# Side-chain substitutions in a minibinder for a TNase-like protein

The starting design is a 64-residue minibinder that rests two helices against its target, a TNase-like domain-containing protein from Cyanophyceae.

Target sequence: MGAQFSETENAEASTSEQNSLPAVTAQNTHQAAAKTLPTATVVSTGDGDTLRVQGQDGPVTIRLACVDAPESNQAFGPEATLRLQQLVSTGQPVEVRAIERDRYGRTVAEIYSGGQSVGLQLVREGYAVVYEQYISGCAATADDYRQAESAARNARRNFWSQPNPTLPWDFRRGGSSPTPTAPPPIATPSPVTPSPTTGSLPACVSSDCDCGDFATWEQAQAVLNASPGDPHGLDGDSDGVACESLR

Starting design: DLEIFSLKILKEYRKANQKFLQKDIRGLKASSSKRKRKMYKDNIAYFKRYLREIMAQIRKLEAQ

The two are predicted to dock like this:
Amino acid sequence: MGAQFSETENAEASTSEQNSLPAVTAQNTHQAAAKTLPTATVVSTGDGDTLRVQGQDGPVTIRLACVDAPESNQAFGPEATLRLQQLVSTGQPVEVRAIERDRYGRTVAEIYSGGQSVGLQLVREGYAVVYEQYISGCAATADDYRQAESAARNARRNFWSQPNPTLPWDFRRGGSSPTPTAPPPIATPSPVTPSPTTGSLPACVSSDCDCGDFATWEQAQAVLNASPGDPHGLDGDSDGVACESLR
Amino acid sequence: DLEIFSLKILKEYRKANQKFLQKDIRGLKASSSKRKRKMYKDNIAYFKRYLREIMAQIRKLEAQ
Repeated sequence: MGAQFSETENAEASTSEQNSLPAVTAQNTHQAAAKTLPTATVVSTGDGDTLRVQGQDGPVTIRLACVDAPESNQAFGPEATLRLQQLVSTGQPVEVRAIERDRYGRTVAEIYSGGQSVGLQLVREGYAVVYEQYISGCAATADDYRQAESAARNARRNFWSQPNPTLPWDFRRGGSSPTPTAPPPIATPSPVTPSPTTGSLPACVSSDCDCGDFATWEQAQAVLNASPGDPHGLDGDSDGVACESLR
Repeated sequence: DLEIFSLKILKEYRKANQKFLQKDIRGLKASSSKRKRKMYKDNIAYFKRYLREIMAQIRKLEAQ
């Protein structure tokens, strides 16, 4: 008589606590990561995905993880640069989630200002794109970046408002470039590390150089001199002098 | 949305995009490829429209 019902009695007791499992929200993932992170002070910004910070152990060049901003000589590159400067002004504290060092000694990291992911904000606004090659270090946040990019693309925000947007890595390749060494090194936050040796022209020579591609007027003039017919458009008045605004 | 930017930043955007427009105008003049010429024409139309929007917002802020 009692054997028929003894097995069913305890099934109820184990199920009610699982209803309190937080569905991890994308917002909580970013904010929780920021609360426990080391703080650094912004020294300067580079292009739209690079900044220099003063850490507790000295200066560090940060490459924003999981995103890629247009190059400085690319459409929306200047906008991305200026937007990053707005988001992380010199002297501001930022929280740094370091992921790895790249081969150039840059710290690949997510950066938070006031608990807000800077890279995610740039993607949301259409000033950066998701860079899947860097996404592995962002596994907990990767879907946030992808969703933000999808929303920016659907709304045609900024970079995505262009009729023929060129992805930043495609712009850097100019046709062909070595696999994964394409990004410029940012391990040293030197505004100018001039190489007086011009043995090789900038990588843009094989695609399309702009005056913003050059650190010095002499570099621009060397490209003009090496490029019959001015295919890059460096000499707008055809007087034989490249990029006069650089002089 | 350009309304969130200061007058100073909008003037920097104008300057940069004027350079990009001129670069594509020069590219169009130098290109005989039908495909490249279409790309340049599309980009030129885009930059002209974007510059009009930037300059309209600048004028709005300067009138305040």

The binder's Phe5, in the opening loop, and Ile9, in the first helix, lie against target Gln86. Further along, binder Glu12, Tyr13, Ala16 and Asn17 cover a target helix at Pro78, Glu79 and Leu82, while binder Phe20 reaches the neighboring loop. The second helix sets Phe47 and Tyr50 against target Ala75 and Phe76, and Asp42 and Tyr46 against the target loop around Pro163.

All structures and effects described here are computed predictions, unverified by experiment. Each design is compared with the parent sequence, meaning the best one so far.

## Design 1

Does isoleucine in place of Ala16 make a better binder than the parent sequence?

Prediction: No, a poorer one. Ala16 sits against target Pro78, and with isoleucine the binder has no reliable placement. There may be too little room for a branched side chain.

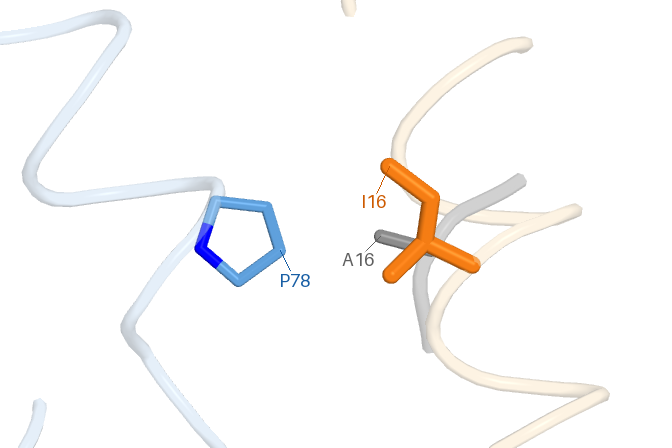
Isoleucine (orange) in place of Ala16 (gray), with target Pro78 (blue). Only one of the repeated predictions is pictured each time, with dashes for its possible hydrogen bonds; some don't hold up in repeat predictions, and the text doesn't count them.

## Design 2

What does tyrosine in place of Phe20 do to the binder's predicted affinity?

Prediction: Lowers it. Phe20 nestles against target Asn73, Gln74, Ala75 and Pro78, whereas the variant's docking is uncertain. The added hydroxyl may be hard to accommodate there.

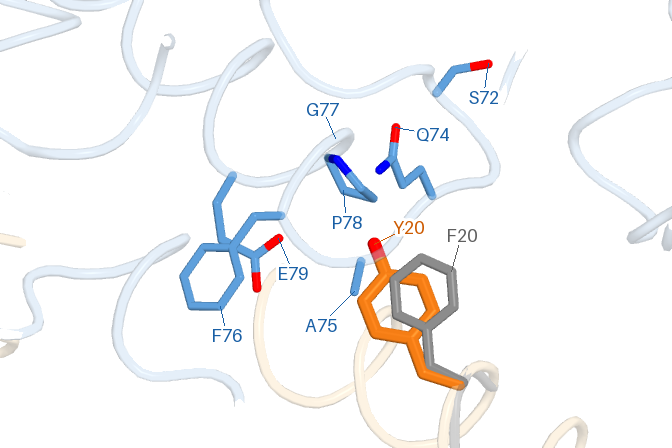
Tyrosine in place of Phe20, overlaid on the parent's pose, with target Gln74, Ala75 and Pro78.

## Design 3

Up, down or flat: where does modelled binding go with tryptophan in place of Tyr13?

Prediction: Down. Tyr13 lies over target Glu79 and Leu82, and no dependable arrangement emerges with tryptophan. Its double ring is perhaps too bulky for this helix face.

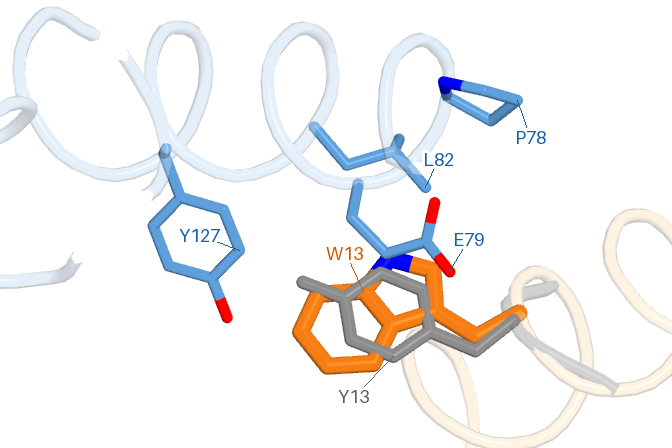
Tryptophan in place of Tyr13, overlaid on the parent's pose, with target Glu79 and Leu82.

## Design 4

Is the binder better with tyrosine in place of Phe47?

Prediction: No, it is poorer. Phe47 touches target Ala75, but the variant cannot be placed with confidence. A hydroxyl may be a poor partner for alanine's nonpolar methyl group.

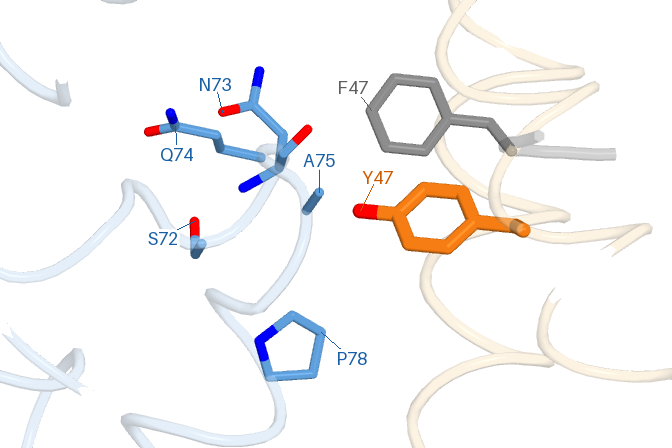
Tyrosine in place of Phe47, with target Gln74, Ala75 and Pro78.

## Design 5

How does valine in place of Phe20 change the expected affinity?

Prediction: It lowers it. The ring spans target Asn73 to Ala75 and Pro78, while valine leaves the binding position unresolved. Valine is probably too short to cover enough of this patch.

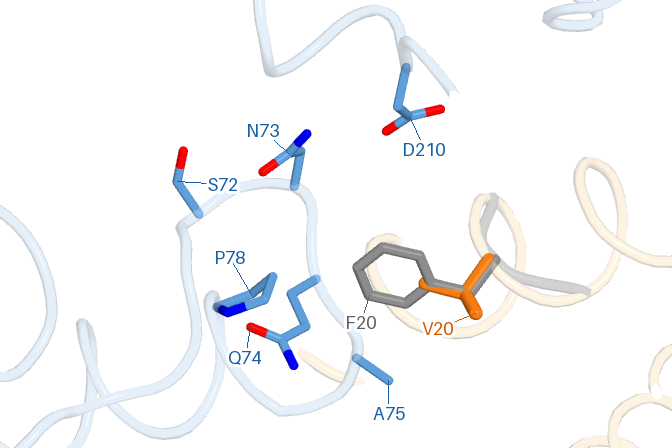
Valine in place of Phe20, overlaid on the parent's pose, with target Asn73, Gln74, Ala75 and Pro78.

## Design 6

Is predicted binding up, down or flat with asparagine in place of Asp42?

Prediction: Down. Asp42 rests on target Pro163, and the variant finds no convincing fit. Asparagine is similar in size but neutral, so charge may matter, though the proline contact does not explain why.

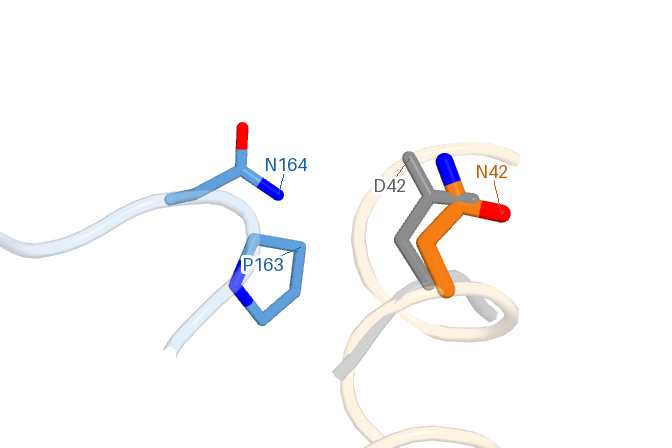
Asparagine in place of Asp42, overlaid on the parent's pose, with target Pro163 and Asn164.

## Design 7

Does leucine in place of Asp42 improve on the parent sequence?

Prediction: No, it makes a poorer binder. A nonpolar side chain might seem suited to target Pro163, which Asp42 touches, yet the docking becomes unreliable. Losing the carboxylate may again be the cost.

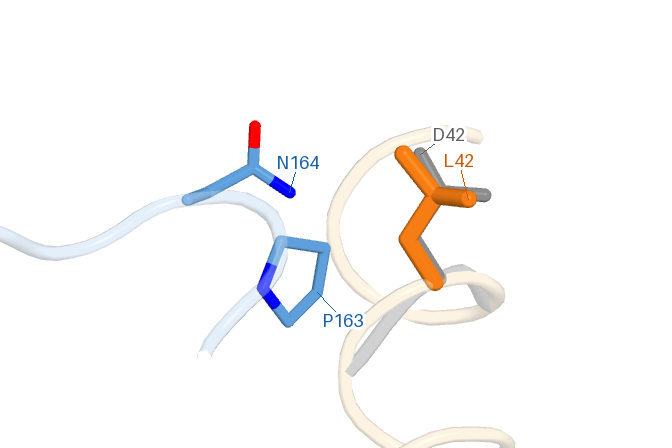
Leucine in place of Asp42, overlaid on the parent's pose, with target Pro163 and Asn164.

## Design 8

What happens to computed affinity with tyrosine in place of Phe5?

Prediction: It falls. Phe5 leans on target Gln86, and the variant has no well-defined position. Glutamine could pair with a hydroxyl, so this contact leaves the loss unexplained.

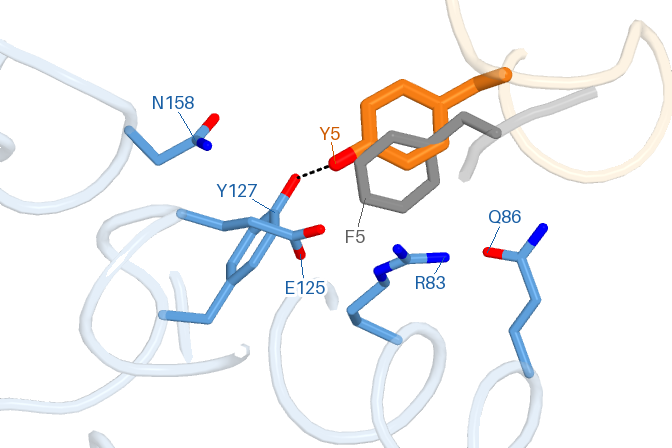
Tyrosine in place of Phe5, with target Arg83, Gln86 and Tyr127.

## Design 9

Up, down or flat: how does asparagine in place of Arg26 affect modelled binding?

Prediction: Flat. The binder moves, but neither side chain at this first-helix position keeps contact with the target, which may be why little changes. The starting design remains the parent sequence.

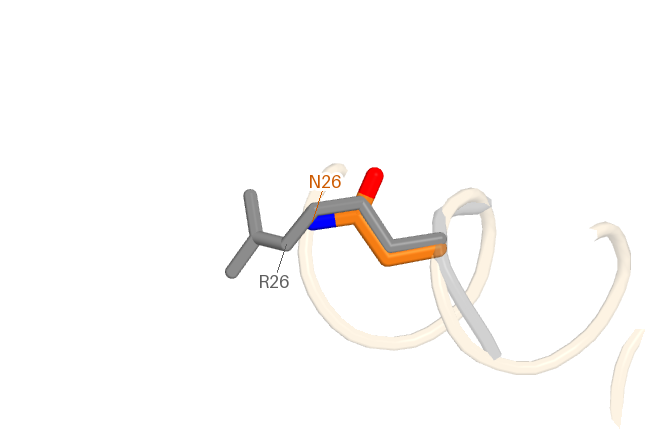
Asparagine in place of Arg26, with the parent overlaid on the new pose and no target residue near enough to draw.

## Design 10

Is the design with isoleucine in place of Phe20 a better binder?

Prediction: No, the two are on par, and Phe20 stays. In an adjusted pose, isoleucine keeps target Gln74 and Ala75 but gives up Asn73 and Pro78. Larger than valine and lacking tyrosine's hydroxyl, it may supply just enough nonpolar surface.

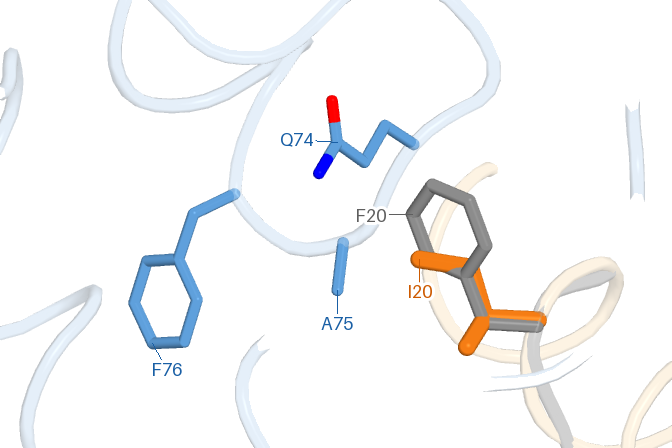
Isoleucine in place of Phe20 beside target Gln74, Ala75 and Phe76, with the parent overlaid on the new pose.

## Design 11

What does arginine in place of Lys23 do to predicted affinity?

Prediction: Raises it. Lysine only grazes target Asn73, whereas arginine, with the binder repositioned, hydrogen-bonds to that residue's backbone. Its longer reach and guanidinium group likely suit a loop carbonyl. This design becomes the parent sequence.

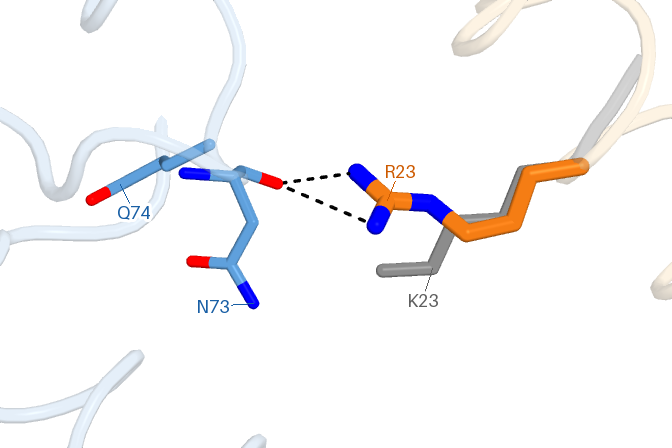
Arginine in place of Lys23 beside target Asn73 and Gln74, with the parent overlaid on the new pose.

## Design 12

Does expected binding go up, go down or stay flat with isoleucine in place of Tyr13?

Prediction: Up, by a large margin. Isoleucine touches target Glu79 and Leu82, as tyrosine does, but the binder resettles. Its Ile4 and Phe5 gain contact with target Arg83, and the Ile4 backbone hydrogen-bonds to target Gln86. Given the loss with tryptophan, a compact side chain plausibly lets the helix and opening loop seat better. Ile13 joins Arg23 in the parent sequence.

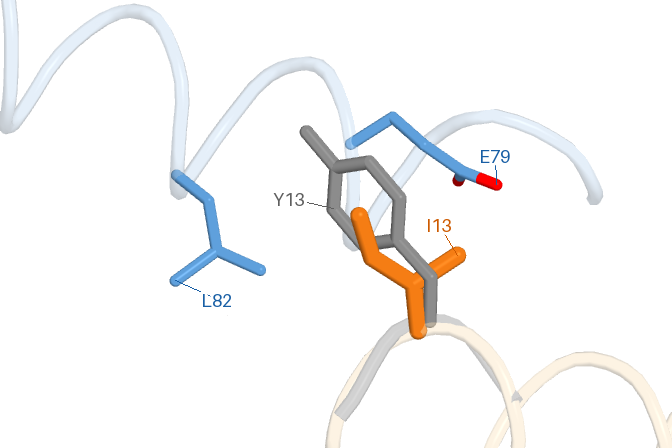
Isoleucine in place of Tyr13 beside target Glu79 and Leu82, with the parent overlaid on the new pose.

## Design 13

Does tyrosine in place of Asp42 give a better binder?

Prediction: No, a poorer one. Tyrosine still meets target Pro163, but the pose changes, and target Asn164 loses the contact with binder Met39 and the hydrogen bond with binder Asn43 that it has in the parent. The ring may displace these neighbors and, like asparagine and leucine, it removes the charge.

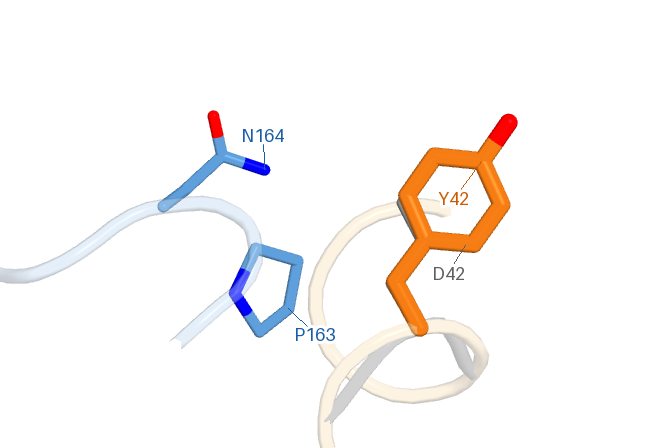
Tyrosine in place of Asp42 beside target Pro163 and Asn164, with the parent overlaid on the new pose.

## Design 14

How does histidine in place of Tyr50 change computed affinity?

Prediction: It lowers it sharply. In the parent sequence, Tyr50 presses against target Phe76 and Glu79 and hydrogen-bonds to the glutamate. The binder shifts, and histidine only brushes both residues, probably because it is too short to supply the same packing and bond.

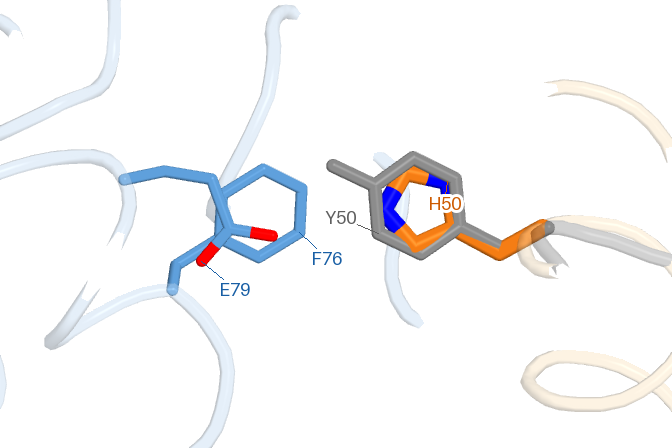
Histidine in place of Tyr50 beside target Phe76 and Glu79, with the parent overlaid on the new pose.

## Design 15

Up, down or flat: where does predicted binding go with serine in place of Ile9?

Prediction: Up. Both side chains touch target Leu82, and as the binder moves, its Phe5 loses target Arg83 and Gln86. These contacts do not explain the gain, although a smaller residue might ease crowding. Ser9 is carried into the parent sequence.

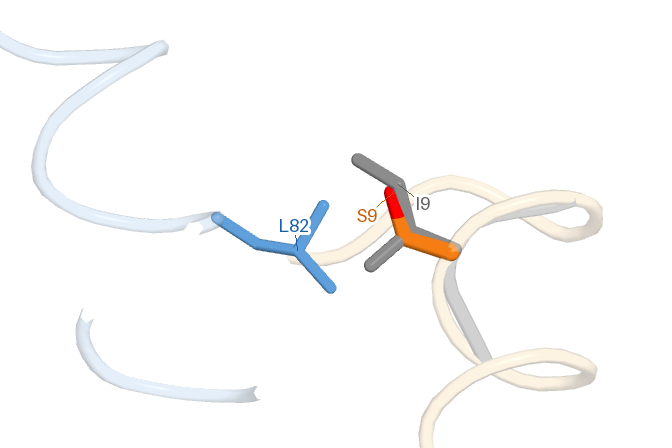
Serine in place of Ile9 beside target Leu82, with the parent overlaid on the new pose.

## Design 16

Is the binder better with serine in place of Lys36?

Prediction: No, it is on par with the parent sequence. The pose changes, but neither residue at this second-helix position consistently touches the target. Lys36 stays.

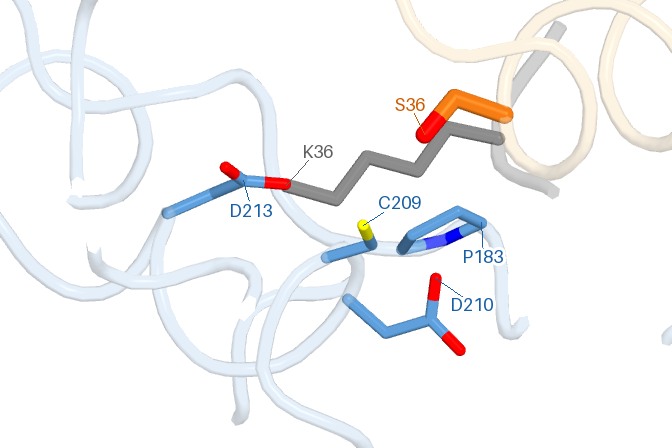
Serine in place of Lys36, with target Pro183, Cys209, Asp210 and Asp213 and the parent overlaid on the new pose.

## The best design and what the target favors

Design 15, carrying Ser9, Ile13 and Arg23, is the best overall. It is predicted to bind far better than the starting design, and its interface is modelled with confidence.

Best sequence: DLEIFSLKSLKEIRKANQKFLQRDIRGLKASSSKRKRKMYKDNIAYFKRYLREIMAQIRKLEAQ

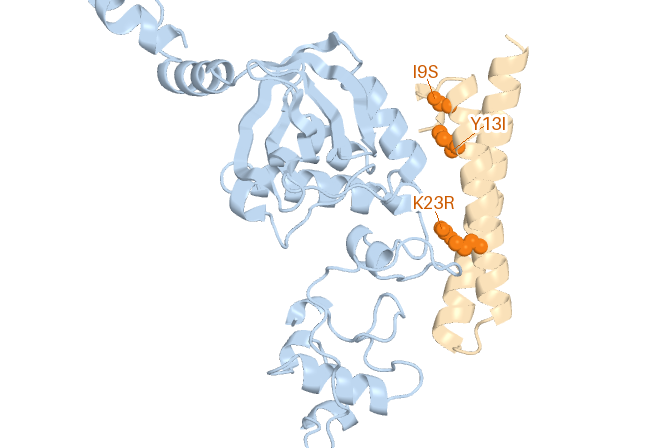
The whole complex, with the target pale blue, the binder pale orange and the side chains that differ from the start as orange spheres.

Along the target helix from Pro78 to Gln86, the predictions favor compact binder side chains: Ser9 and Ile13 against Leu82, and Ala16 against Pro78. Target Glu79 takes hydrogen bonds from binder Asn17 and Tyr50, and the tyrosine's reach appears especially important. The binder's opening loop extends this surface, with Ile4 on target Arg83 and Tyr127, and Phe5 on target Glu79, Leu82 and Tyr127.

At the target loop from Asn73 to Ala75, they favor phenylalanine or isoleucine at binder position 20, phenylalanine at 47, and arginine at 23 to bond with the backbone. At the target loop from Ser161 to Asn164, they favor keeping binder Asp42. Beside it, binder Met39 packs against Asn164, while Asn43 and Tyr46 hydrogen-bond to target Asn164 and Ser161 respectively, though these binder positions are untested.

The predictions argue against added bulk at binder positions 13 and 16, tyrosine in place of Phe5, Phe20 or Phe47, a residue as small as valine at 20, neutral replacements for Asp42 and, above all, histidine in place of Tyr50.